# Changing a minibinder against an FeS cluster biogenesis protein

A phenylalanine on one of the target's strands marks this site, offering a binder both an aromatic ring to lean on and a backbone to hydrogen-bond with. The target is an FeS cluster biogenesis domain-containing protein from a Bacteroidales bacterium, and the binder is a helical design of 88 residues.

Target sequence: MENHSTKTGGFRVSDQAAEKFKEIIDSMEERPAGVRIYNASGCCGASVQMELAEGLRPGEMEVDVEGVPFFVASDFLPELSPVTIDFTDGGFRLLGFHKSEGCCGGH

Starting binder: PSEEEEKIMRFFLRELNRLEKKLEEFIEEANKISEEEFIRRRRKLAKEFEELEEEFEKNDGSFLRELKRIFKKLLERLQMYPYQPQNN

Nothing here is measured: the structures are predicted, and each outcome reflects how a model rates the interface.

That phenylalanine is target F92, in a nonpolar patch with F21, I24, M50, L52 and F87. The binder meets the patch with its third helix and the loop that follows. Every change is made in the binder and compared with the current lead, initially the starting design.

## Mutant 1: E76->F

Binder E76, in the third helix, rests against target M28 and L52. With phenylalanine there, predicted binding is about the same. The ring reaches target F21, I24, E51 and L52 but leaves M28, so it may simply trade one patch of packing for another.

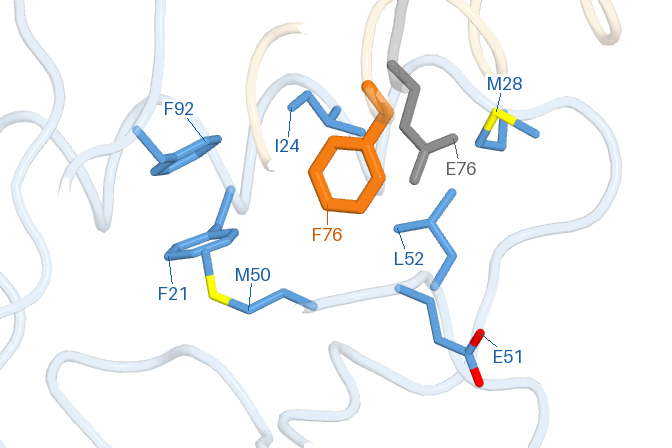
E76->F near target F21, I24, M28 and L52, with the old side chain gray, the new one orange and target residues blue. The close-ups each come from a single predicted structure, whose polar contacts are dashed; the text counts only contacts that most of the models share.

## Mutant 2: E76->Q

This change removes the charge from the same glutamate beside target M28 and L52. The calculation shows no real preference. Q76 only grazes target I24 and L52, while binder M80 picks up I24. The negative charge appears dispensable, and the starting design remains the current lead.

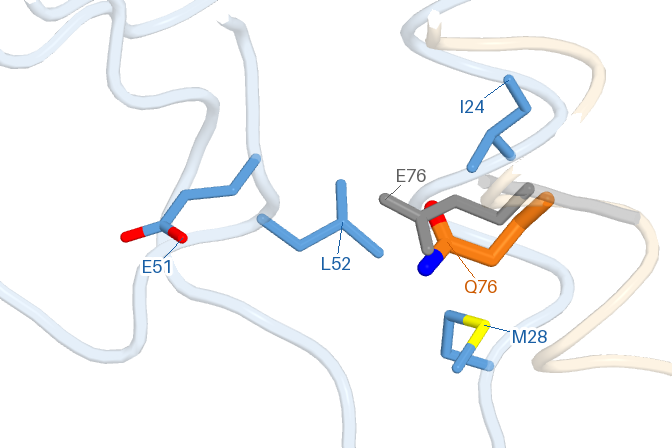
E76->Q with target I24, M28, E51 and L52.

## Mutant 3: M80->E and Y81->L

Binder M80, at the end of the third helix, nestles among target F21, V35, M50, E51, L52 and F92. Its loop neighbor Y81 brushes target A46, Q49 and F92.

The pair is strongly disfavored by the calculation, which cannot place the binder with confidence. Burying a carboxylate among nonpolar side chains is a likely cause, although the effect of Y81->L cannot be separated out.

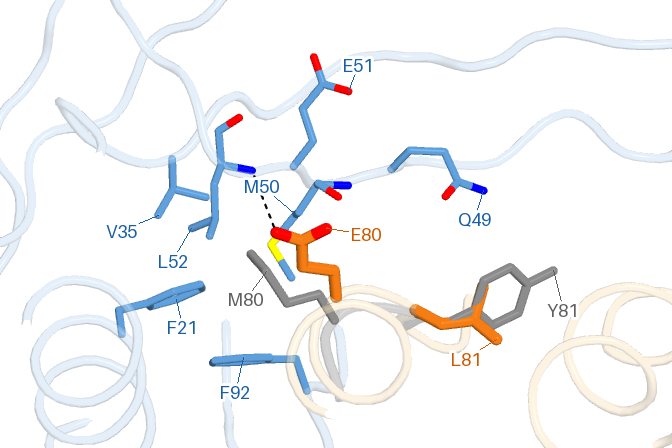
M80->E and Y81->L with target F21, V35, Q49, M50, L52 and F92.

## Mutant 4: P85->V

Binder P85, in the loop after the third helix, makes only glancing contact with target F97. The modelled interface holds about level. V85 forms a backbone-to-backbone hydrogen bond with target L94, but this addition near the binder's end seems to count for little.

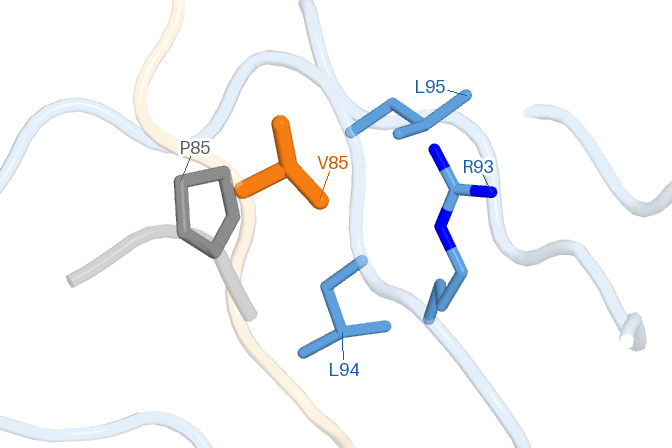
P85->V with target R93, L94 and L95, the old binder overlaid on the new pose.

## Mutant 5: R65->K and E76->F

In the third helix, binder R65 is just within reach of target E29, and E76 lies against target M28 and L52. Together the changes leave predicted binding essentially unchanged. K65 is similarly marginal at E29, and F76 meets target I24, E51 and L52, again without evident benefit. Neither change is kept.

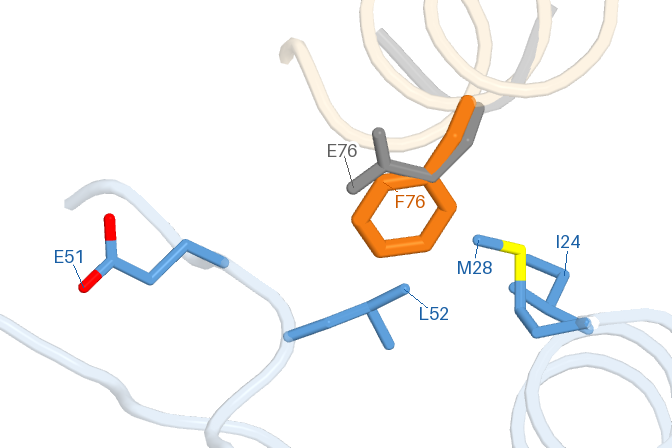
E76->F with target I24, M28, E51 and L52.

## Mutant 6: R69->K and Q84->N

Binder R69, in the third helix, forms a salt bridge with target E29. Loop residue Q84 lies against target A46 and L94 and hydrogen-bonds to the backbone of S47 and V48.

This mutant is predicted to bind far better and becomes the current lead. K69 rests against E29, and binder R65 takes up the salt bridge. N84 packs against and hydrogen-bonds to S47, keeping the bond to the V48 backbone. Binder P82 gains target Q49, while M80 loses target F21. The shorter amide may seat the loop better, but neither change is tested alone, so the credit belongs to the pair.

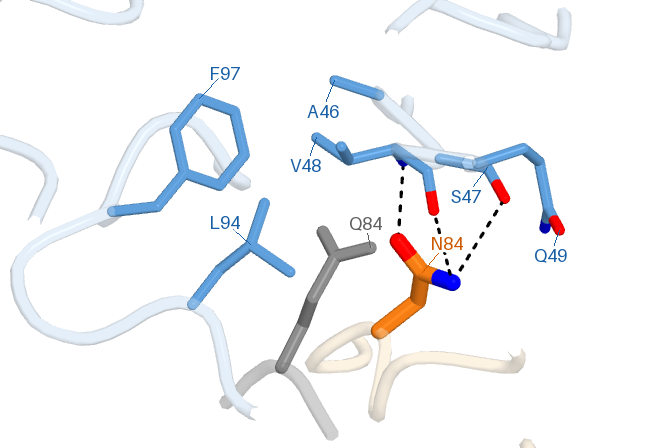
Q84->N with target A46, S47, V48, Q49 and L94.

## Mutant 7: P82->Q

Binder P82 sits in the loop against target Q49 and L94. With glutamine, the modelled interface improves greatly, and the change joins K69 and N84 in the current lead.

Q82 keeps both contacts, hydrogen-bonds through its own backbone to Q49, and bonds to the backbone of target F92. Binder M80 now reaches target F21 and I24, and Y81 settles against Q49. Proline has no backbone NH and restricts the chain's shape, so removing it plausibly lets the loop fit the target's strands.

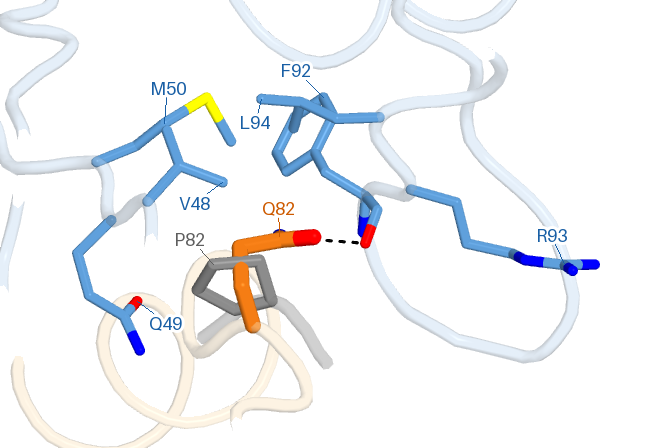
P82->Q with target V48, Q49, M50, F92 and L94.

## Mutant 8: R43->F

Binder R43, in the second helix, leans on target D89 and forms a salt bridge with it. The phenylalanine version is a much poorer predicted binder. It adopts a different pose, with F43 against target M28, P32, L52 and E54. The charge pair may help hold the binder's orientation, or the exposed ring may draw it toward another surface.

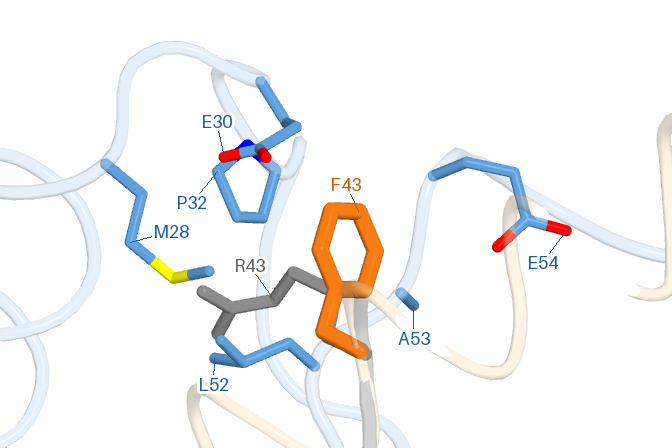
R43->F with target M28, P32, L52 and E54, the old binder overlaid on the new pose.

## Mutant 9: Q82->V

Binder Q82 contacts target Q49 and L94, with hydrogen bonds to Q49 and the F92 backbone. Valine makes little difference to predicted binding, so Q82 stays.

V82 keeps its backbone bond to Q49 and packs against target V48, Q49, M50 and L94. The F92 bond goes, as does some packing by binder A46, Q79 and M80. This suggests that the earlier gain owes more to replacing proline than to glutamine's amide.

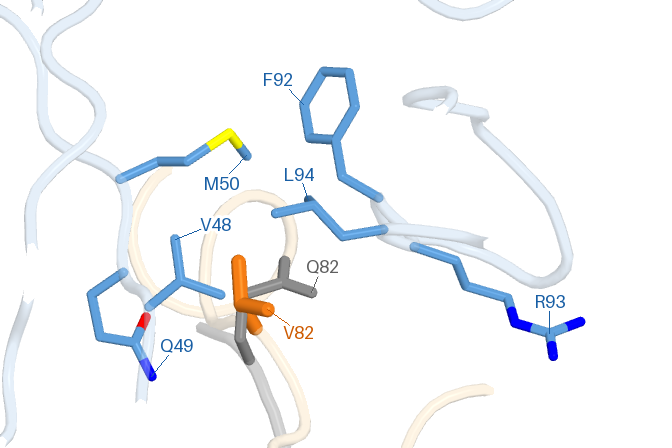
Q82->V with target V48, Q49, M50, F92 and L94.

## Mutant 10: Q79->N

Binder Q79, late in the third helix, lies against target F87 and F92 and shares a backbone-to-backbone hydrogen bond with F92. The calculation rates asparagine about equally. N79 retains all of this, adding target I24 and a bond to the G90 backbone. Small losses may offset these gains: binder M80 leaves target E51, and N84 swaps its V48 bond for one to S47.

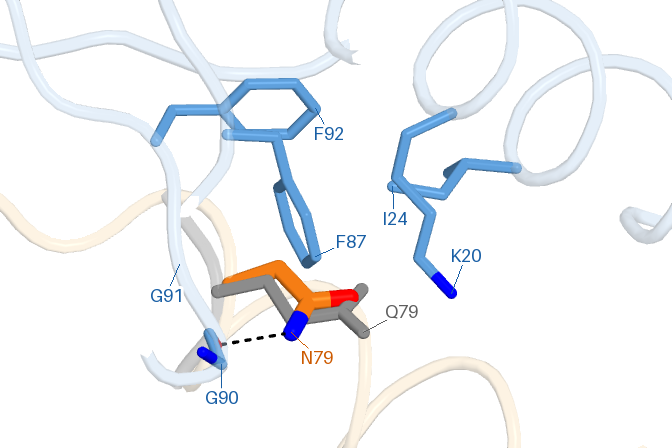
Q79->N with target I24, F87, G90 and F92.

## Mutant 11: Q79->Y

An aromatic ring replaces the same glutamine beside target F87 and F92. Predicted binding is neither clearly stronger nor weaker. Y79 keeps those contacts and the backbone bond, and extends to target K20, I24 and G90, while binder N84 again trades its V48 bond for one to S47. There seems to be room for bulk at 79, but no reward.

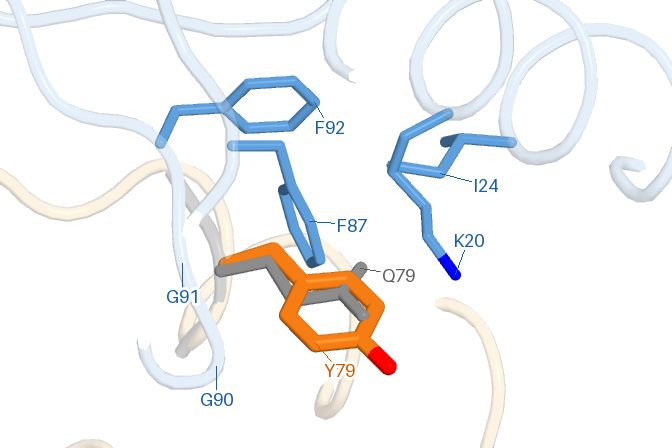
Q79->Y with target K20, I24, F87, G90 and F92.

## Mutant 12: Q79->G

Glycine removes the side chain that Q79 lays against target F87 and F92. The modelled interface deteriorates, and Q79 stays. The backbone bond to F92 survives, but the packing is gone; binder A46 also loses target G90, and N84 loses its bond to V48. Some side chain is probably needed to cover the two rings, and glycine may also loosen the helix.

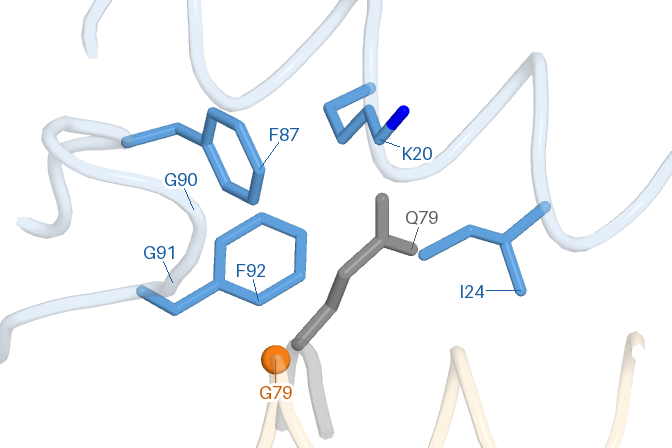
Q79->G with target I24, F87, G90 and F92.

## Mutant 13: R43->F and E54->K

Both positions lie in the binder's second helix, where R43 pairs with target D89 and E54 has no stable contact with the target. Predicted binding is much weaker. The pose shifts, F43 again lands on target M28, P32, L52 and E54, and binder K54 finds no lasting partner. Since R43->F alone behaves this way, it is probably responsible.

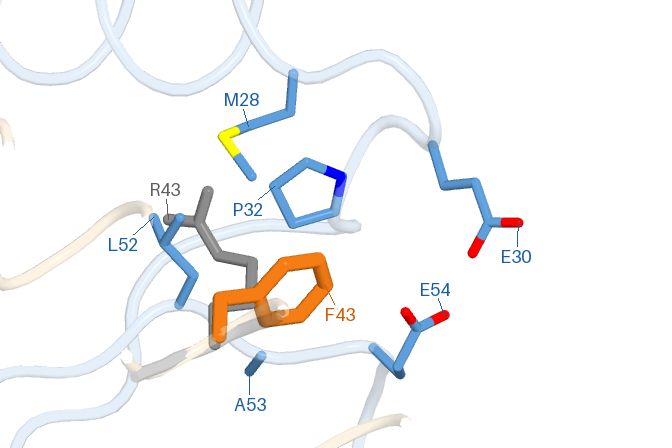
R43->F with target M28, P32, L52 and E54, the old binder overlaid on the new pose.

## Mutant 14: K69->Y and Q82->F

In the current lead, binder K69 forms a salt bridge with target E29, and Q82 lies against target Q49 and L94, bonding to Q49 and the F92 backbone. The double mutant is predicted to bind far worse.

Y69 makes no persistent contact, binder K72 leaves target S27 and M28, and Q79 stops packing against target F92. F82 keeps the backbone bond to Q49 and spreads across target V48, Q49, M50, I85, F92, R93 and L94, yet this broad contact does not rescue the design. The lost charge pair, crowding by the ring, or both could be responsible.

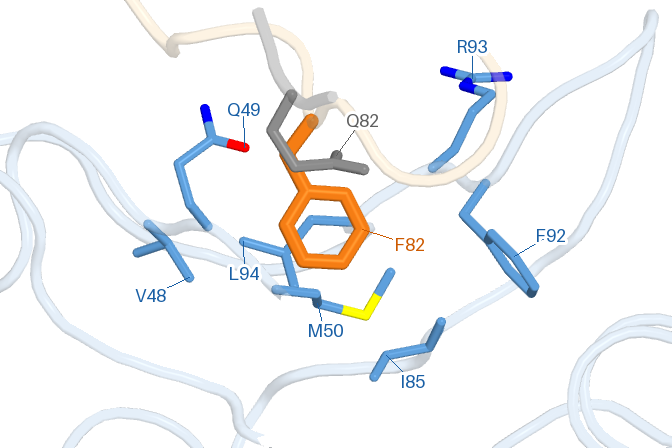
Q82->F with target V48, Q49, M50, I85, F92 and L94.

## Mutant 15: E76->W and Q82->R

Binder E76 touches target M28 and L52, while Q82 holds its hydrogen bonds to target Q49 and F92. The calculation heavily disfavors this combination.

W76 meets target I24, E51 and L52, much as phenylalanine does. R82 lies against target V48, L94 and F97 with neither hydrogen bond, and binder M80, Y81 and N84 each lose a contact. A displaced loop is a reasonable explanation, though the larger ring at 76 may contribute.

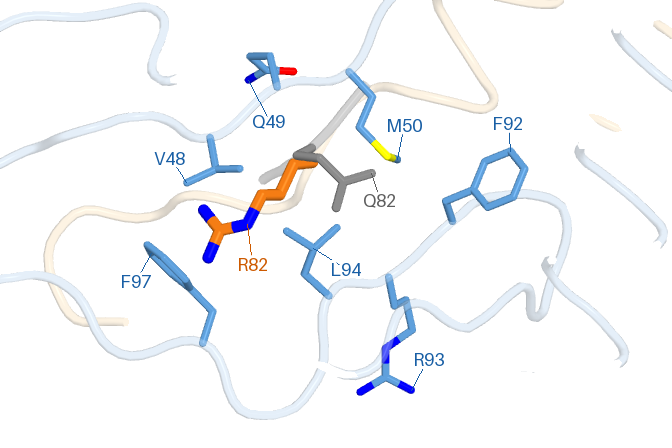
Q82->R with target V48, Q49, F92, L94 and F97.

## Mutant 16: A46->Q

Binder A46, in the second helix, sits against target G90. Glutamine gives a poorer predicted binder and is dropped. Q46 still touches G90, and the only loss is between binder K72 and target S27, so the contacts do not explain the result well. A small side chain may simply suit this close approach.

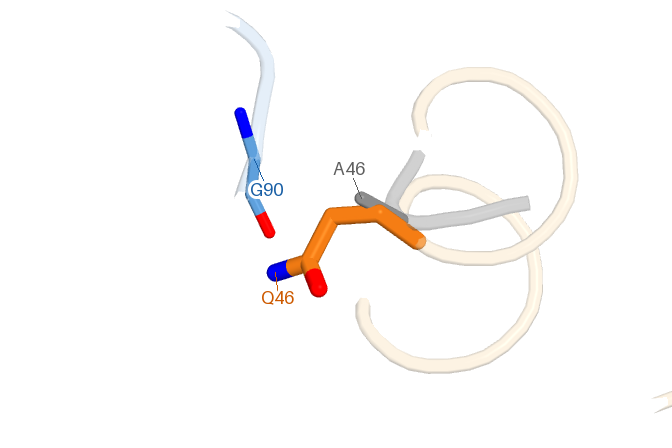
Binder A46->Q beside target G90.

## Mutant 17: Q79->R

This change puts a positive charge where binder Q79 covers target F87 and F92. The modelled interface is about as good as before, and the current lead stands.

R79 preserves the packing and the backbone bond to F92, though it comes near the like charge of target K20. Binder E76 moves from target M28 to I24, K72 loses S27, and N84 exchanges its V48 bond for one to S47. Arginine's long nonpolar stem probably supplies enough cover for the rings.

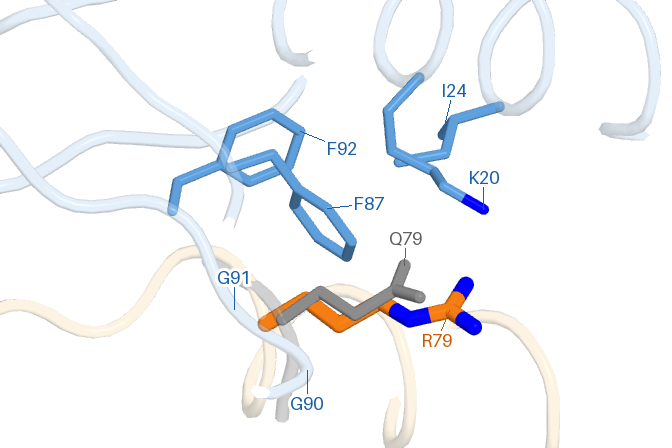
Q79->R with target K20, I24, F87 and F92.

## What the target wants from a binder

The best design is mutant 7, carrying R69->K, P82->Q and Q84->N. It is predicted to bind far better than the start, with a confidently modelled interface.

Final binder: PSEEEEKIMRFFLRELNRLEKKLEEFIEEANKISEEEFIRRRRKLAKEFEELEEEFEKNDGSFLRELKKIFKKLLERLQMYQYNPQNN

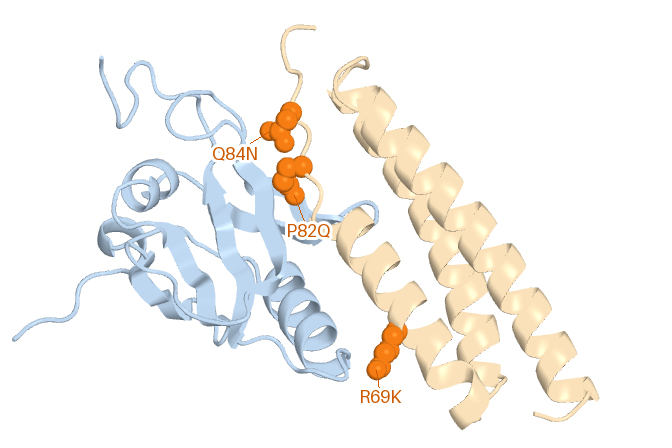
The final complex, with the target pale blue, the binder pale orange and side chains that differ from the start as orange spheres.

At the center, the predictions favor keeping binder M80 in the nonpolar patch around target F21, I24, M50, L52 and F92. Binder position 79 needs a side chain over target F87 and F92, with glutamine, asparagine, tyrosine and arginine all serving. Position 76 accepts glutamate, glutamine or phenylalanine.

In the binder's loop, the calculation prefers glutamine or valine to proline at 82, each with a backbone hydrogen bond to target Q49. N84, beside target S47 and V48, is favored in combination with K69.

Around the edge, the favored design pairs positive charges with the target's acids: binder R43 with D89, and R65 and K69 with E29. Binder A46 stays small against target G90.

The predictions argue against phenylalanine at binder position 43, glutamine at 46 and glycine at 79. Glutamate at 80, tyrosine at 69, tryptophan at 76, and phenylalanine or arginine at 82 also warrant caution, though each is disfavored only as part of a double change.